# Mutational analysis of a minibinder against a pyridoxamine 5'-phosphate oxidase-related protein

The target was a pyridoxamine 5'-phosphate oxidase-related FMN-binding protein from the Terrabacteria group.

Target sequence: MPEQERPSQRSEPKVTRPRMPVDYGIHPLEAGGLIPWSTVTDQLVNARNYWAVTTGQGRPHAMPVWAIWLDGALYFSTDRASRKSRNLATNPEIVMHLESGDDVVILEGTAEEITDPELLARFADAHEAKYQIRPVTDGSAPIYGLRPRVVHAWLEQDFSRTATSWRFDRSG

Starting minibinder: MSEERRKLSALQEAMIRLKRELAERGESGDRAARRRMKEELRQKARELGIDPAKLRMFLDTFLDDE

All structures and binding changes described here were computational predictions rather than laboratory measurements.

## Candidate 1: E4T, Q12W, F58L and D65I

In the starting binder, E4 grazed target Q132, and Q12 contacted target I133 and the R134 backbone. Binder F58 lay against target W66 and I133, while the D65 backbone hydrogen-bonded to target R86. Set against the starting design, the variant was predicted to bind far more weakly. No reliable complex emerged, and responsibility could not be assigned to any one mutation.

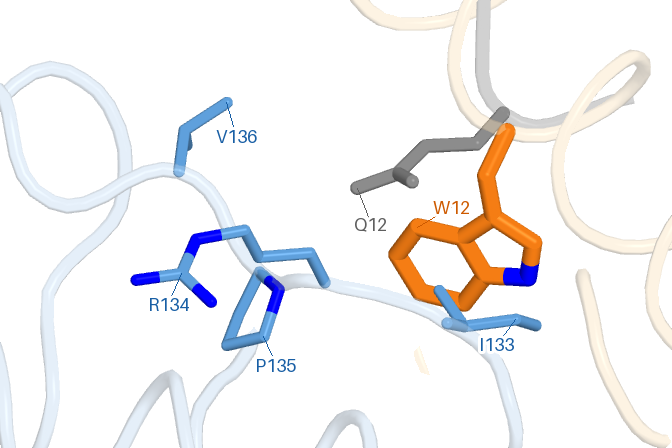
Binder Q12W near target I133, R134, P135 and V136, with the old side chain gray, the new one orange and target residues blue. Throughout, dashed lines are the polar contacts of just the one model drawn; the description keeps to bonds found in a majority of the models.

## Candidate 2: R34P and D64E

Binder R34, in helix 2, formed a salt bridge with target D79 and touched A81. Binder D64, in the C-terminal loop, engaged target H61, M63, R83 and K84. The computed effect on binding was strongly unfavorable, with no dependable placement of the binder. Proline may have distorted the helix while removing its salt bridge, or the longer glutamate may have fitted poorly.

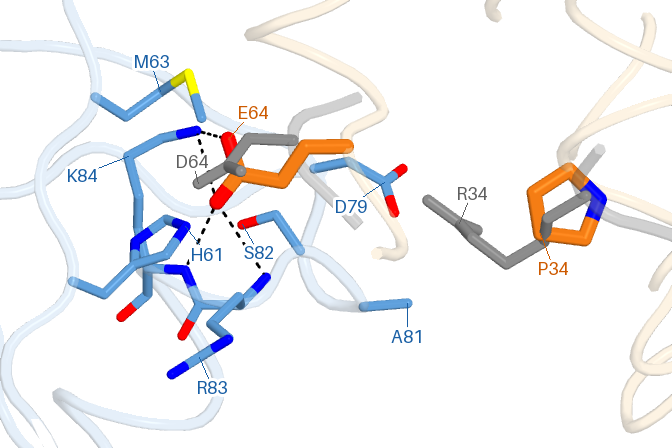
Binder R34P and D64E with target H61, M63, D79, A81, R83 and K84.

## Candidate 3: M1N

Binder M1, at the N-terminus, made no persistent target contact. Modelled in complex, M1N appeared to be a weaker binder. The asparagine was likewise unengaged, and scattered changes along helix 3 offered no clear explanation.

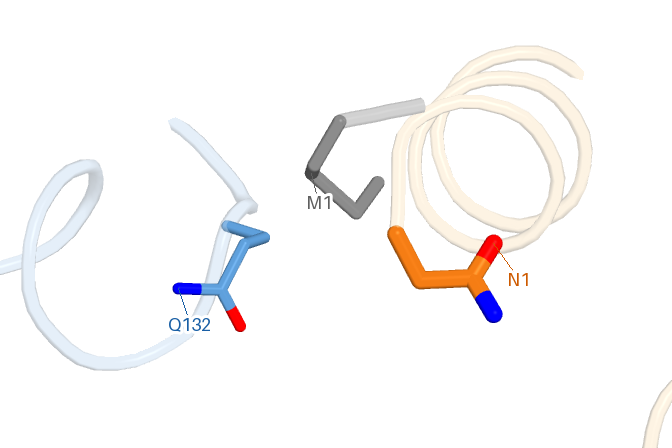
Binder M1N shown with target Q132.

## Candidate 4: R34Q

This mutation replaced only the binder arginine that paired with target D79 and touched A81. Relative to the working design, still the starting sequence, predicted binding was weaker. Q34 held no stable target contact, suggesting that a shorter, neutral side chain could not substitute for arginine opposite the aspartate.

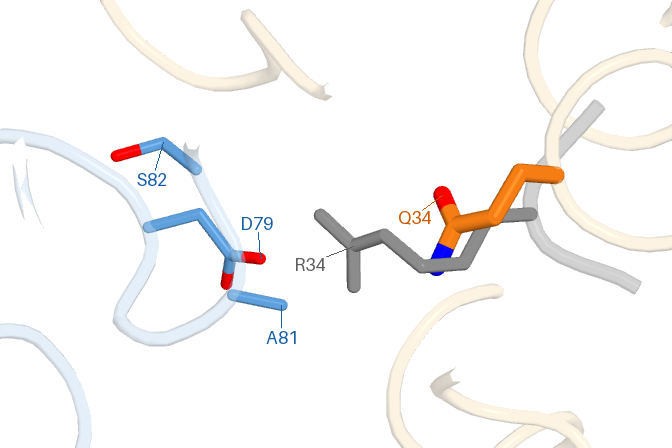
Binder R34Q near target D79, A81 and S82.

## Candidate 5: D60Y

Binder D60, in helix 3, rested on target M63 and P64, and its backbone hydrogen-bonded to target K84. The predicted effect of D60Y was favorable, and it became the working design. Tyrosine kept the same partners, although binder D64 and D65 lost some hydrogen bonds. An aromatic ring probably suited the nonpolar methionine and proline better than a carboxylate, which is costly to strip of water.

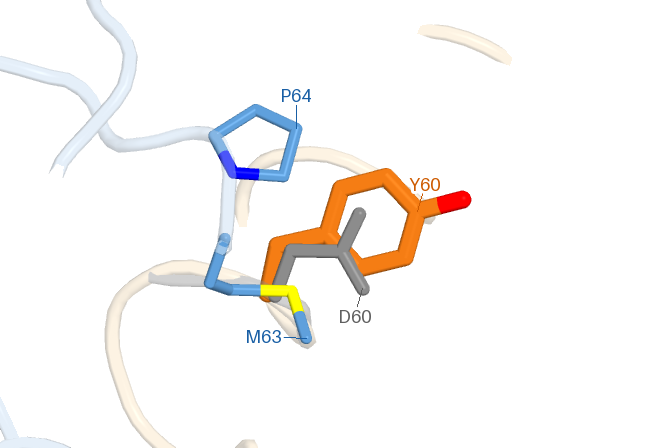
Binder D60Y beside target M63 and P64.

## Candidate 6: L8H and R34Y

Binder L8, in helix 1, contacted target Q132, and binder R34 retained its salt bridge to target D79. The modelled variant appeared to be a far weaker binder. H8 lay against target I133, while Y34 hydrogen-bonded to target D79 and touched A81. Losing the charge pair plausibly contributed, as in candidate 4, although the more polar residue at position 8 may also have been costly.

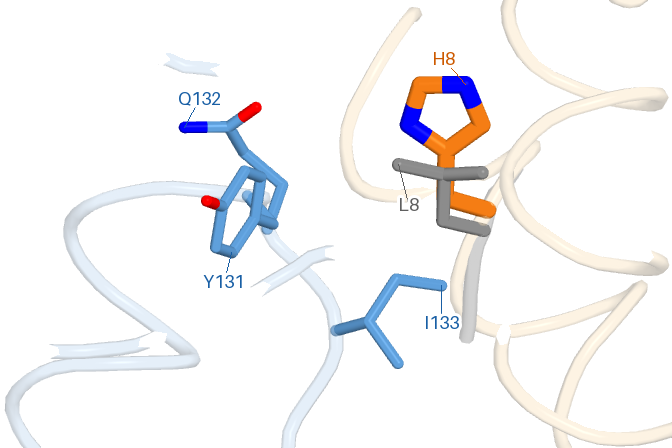
Binder L8H near target Y131, Q132 and I133.

## Candidate 7: L8N and M57Y

Binder L8 touched target Q132, and binder M57, in helix 3, nestled among target N49, P64, V65 and W66. Against the working design, the variant was predicted to bind more weakly. N8 touched target I133 and hydrogen-bonded to the Q132 backbone. Y57 contacted target W66 and I133 but left the other methionine partners, so the rigid ring may have fitted less well than a flexible chain. Neither mutation was tested alone.

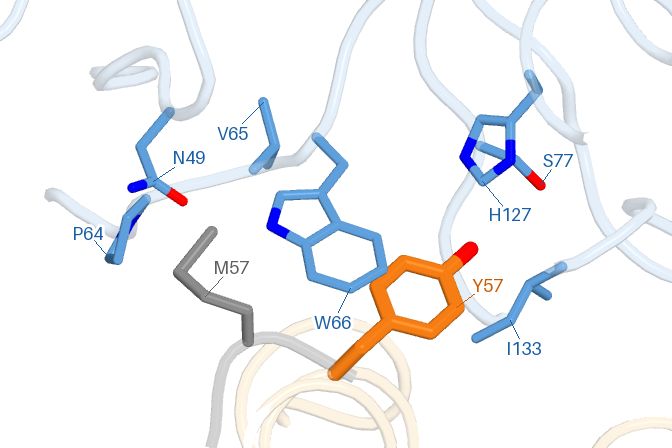
Binder M57Y with target N49, P64, V65, W66 and I133.

## Candidate 8: L8I, I16M, K19R and K54M

Binder L8 contacted target Q132, and binder K19 formed a salt bridge with target D79. Binder I16 only brushed target V136, as K54 did target W66 and Q132. The computed effect on binding was unfavorable. I8 and M54 reached target I133, M16 settled against target V136, and R19 preserved the salt bridge. These added contacts did not account for the decline.

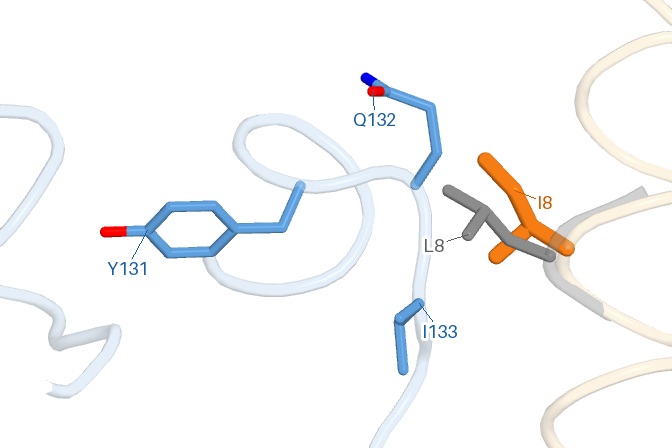
Binder L8I near target Y131, Q132 and I133.

## Candidate 9: R5K, I16S, R34A and M57A

Binder R5 paired with target E128 and touched Q132, while binder I16 grazed target V136. Binder R34 bridged to target D79, and M57 occupied the patch around target P64 and W66. In the model, the variant appeared to bind far more weakly and had no well-defined position. Truncating several interface side chains at once probably removed too much support.

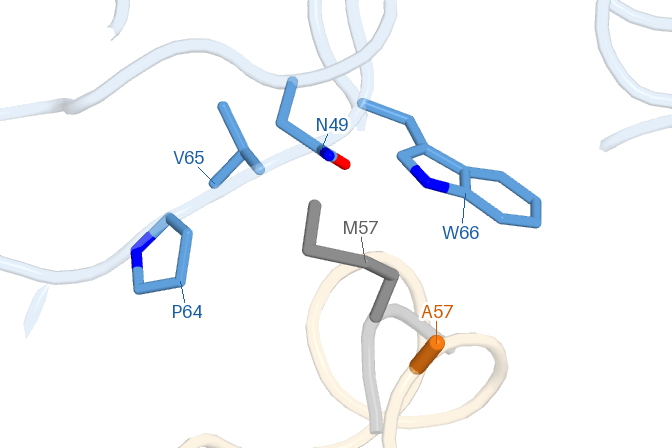
Binder M57A with target N49, P64, V65 and W66.

## Candidate 10: R5Q, S9T, Q12Y and I16L

All four mutations lay in binder helix 1. R5 contacted target E128 and Q132, S9 had no lasting partner, Q12 hydrogen-bonded to the target R134 backbone, and I16 skimmed target V136. Compared with the working design, the variant was predicted to bind more strongly, and all four mutations were carried forward.

Q5 replaced the salt bridge to target E128 with a hydrogen bond, and T9 lightly touched target Q132. Y12 lay across target I133 and P135 and hydrogen-bonded to the V136 backbone, while L16 rested on target V136. Better coverage of this nonpolar loop was a plausible cause, though no mutation could be credited individually.

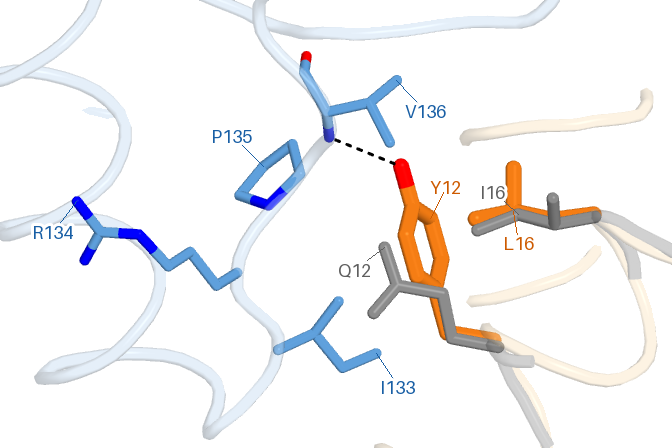
Binder Q12Y and I16L along target I133, R134, P135 and V136.

## Candidate 11: K19V and G29E

Binder K19, in helix 1, lay against target D79 and formed a salt bridge with it, whereas G29, in the following loop, had no steady partner. The predicted effect was favorable, and both mutations entered the working design. V19 still touched target D79, and E29 reached target R86. Binder R34 also gained contact with target A81, as did F62 with target T78. The lysine salt bridge thus seemed dispensable, and the benefit may have come from closer packing or from placing an acid near the target arginine.

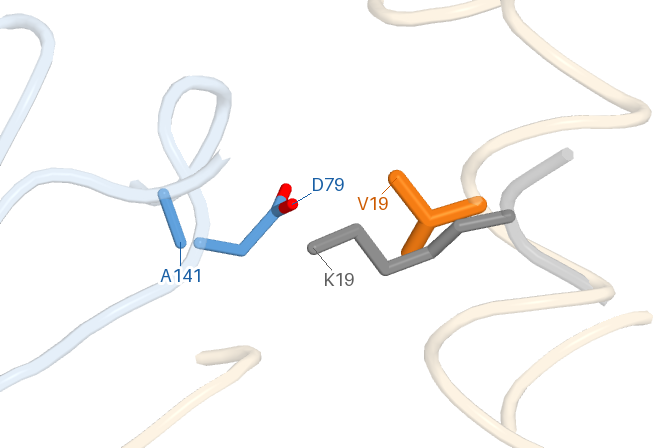
Binder K19V near target D79 and A141.

## Candidate 12: F58H

Binder F58, in helix 3, sat against target W66 and I133. Modelled with the target, F58H appeared to be a far weaker binder. Histidine hydrogen-bonded to target W66 but lost I133, and the binder shifted, with Q5 and L8 losing their contacts. The site probably required a large hydrophobic ring, consistent with the decline of candidate 1, which included F58L.

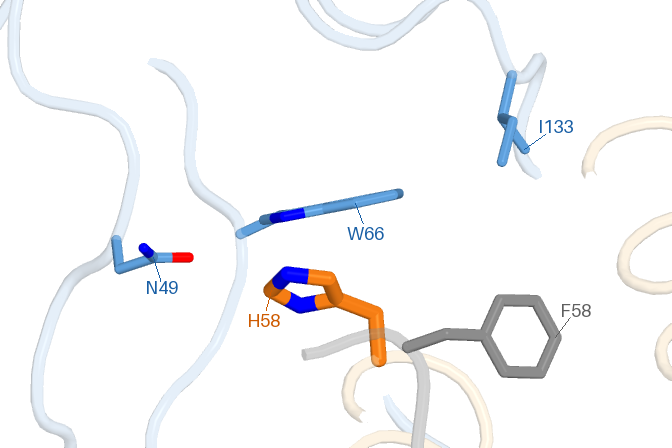
Binder F58H with target N49, W66 and I133.

## Candidate 13: L16I

This mutation restored the original residue at binder position 16, where leucine contacted target V136. The variant was predicted to bind about as well as the working design and was not retained. Isoleucine also lay against V136, suggesting that either isomer sufficed and that the gain in candidate 10 came mainly from its other mutations.

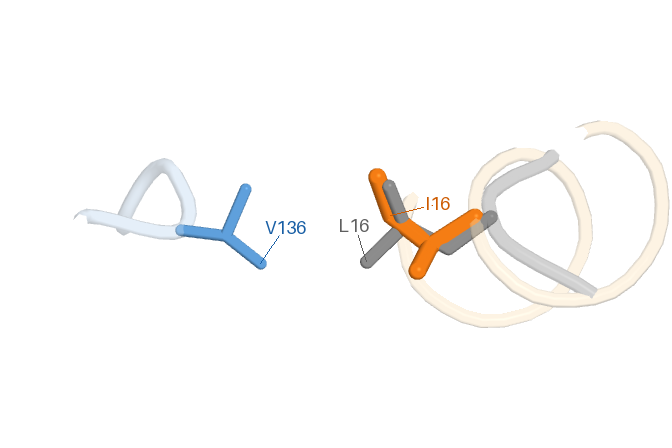
Binder L16I beside target V136.

## Candidate 14: Y12D and L63Q

Binder Y12 covered target I133 and P135 and hydrogen-bonded to the V136 backbone, while binder L63, just beyond helix 3, touched target D79. The computed effect was strongly unfavorable, and no credible binding arrangement was found. A short, charged aspartate was probably ill suited to the nonpolar loop, but L63Q may have contributed.

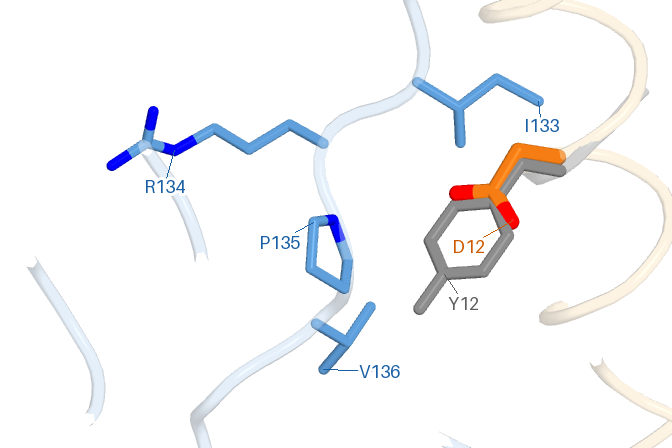
Binder Y12D near target I133, R134, P135 and V136.

## Candidate 15: E4N and E29Y

Binder E4 made marginal contact with target Q132, and binder E29 lay against target R86. The modelled variant seemed no different as a binder, and the working design was kept. N4 hydrogen-bonded to target Q132, and Y29 touched target A81 and R86. Unless the mutations offset each other, a negative charge at position 29 was not essential.

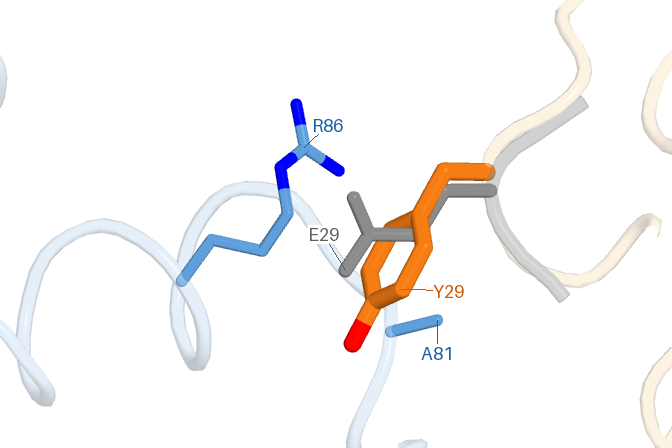
Binder E29Y near target A81 and R86.

## Candidate 16: K54E and E66D

Binder K54 lightly touched target W66 and Q132, and the C-terminal E66 grazed target R83. Predicted binding was equivalent to that of the working design, which was unchanged. E54 and D66 formed salt bridges with target R48 and R83, respectively, while binder L16 lost contact with target V136. The new pairs may have added little because water competes well for charges at an interface edge.

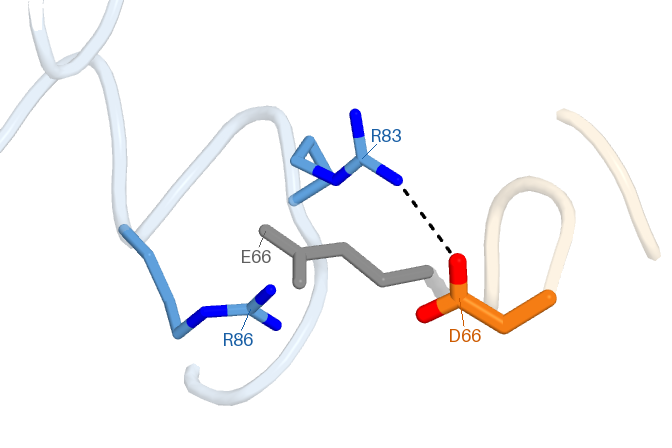
Binder E66D near target R83 and R86.

## Candidate 17: F62Y and E66D

Binder F62, ending helix 3, contacted target W66, S77 and T78, with backbone hydrogen bonds to T78 and D79. Binder E66 only brushed target R83. The predicted effect was neutral, and neither mutation was adopted. Y62 kept the backbone bonds but lost target W66, while D66 again paired with target R83. The added hydroxyl therefore seemed tolerated without being useful.

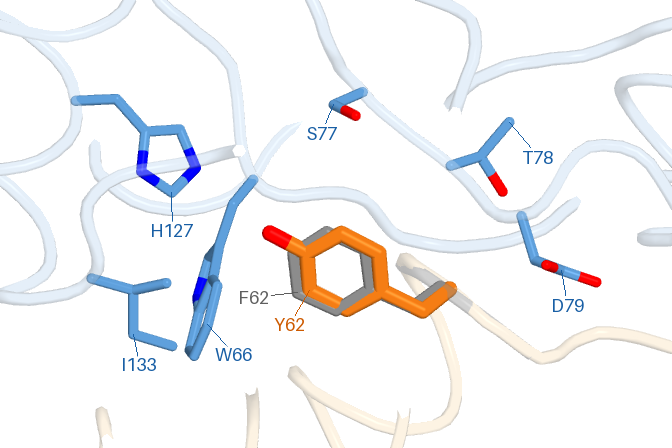
Binder F62Y with target W66, S77, T78, D79, H127 and I133.

## Final design and target preferences

The best design was candidate 11, carrying R5Q, S9T, Q12Y, I16L, K19V, G29E and D60Y. It had a confidently modelled interface and was predicted to bind far more strongly than the starting design.

Final sequence: MSEEQRKLTALYEAMLRLVRELAERGESEDRAARRRMKEELRQKARELGIDPAKLRMFLYTFLDDE

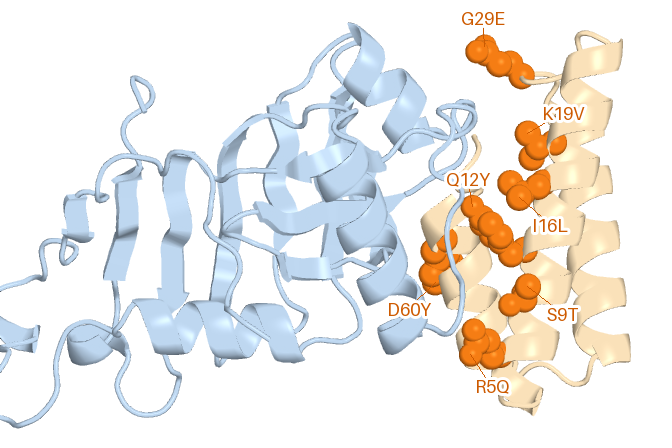
The final complex, with the target pale blue, the binder pale orange and side chains differing from the start as orange spheres.

The predictions favored a largely hydrophobic helix 3, with phenylalanine at binder position 58 against target W66 and I133, and tyrosine at 60 over target M63 and P64. Methionine at 57 and either phenylalanine or tyrosine at 62 also appeared suitable. Binder T61, F62 and D64 supplied hydrogen bonds involving backbone atoms at target W66, T78, D79, R83 and K84. On helix 2, the predictions favored arginine at 34 opposite target D79, as every candidate replacing it fared worse.

On helix 1, the preferred designs covered target I133 to V136 with leucine at 8, tyrosine at 12 and leucine or isoleucine at 16, although the evidence at 8 and 12 came from combined mutations. Salt bridges from binder positions 5 and 19 appeared dispensable, and new ones from 54 and 66 brought no predicted gain. The predictions argued against neutralizing R34, truncating central side chains, or placing small polar or charged residues against the target's nonpolar patches.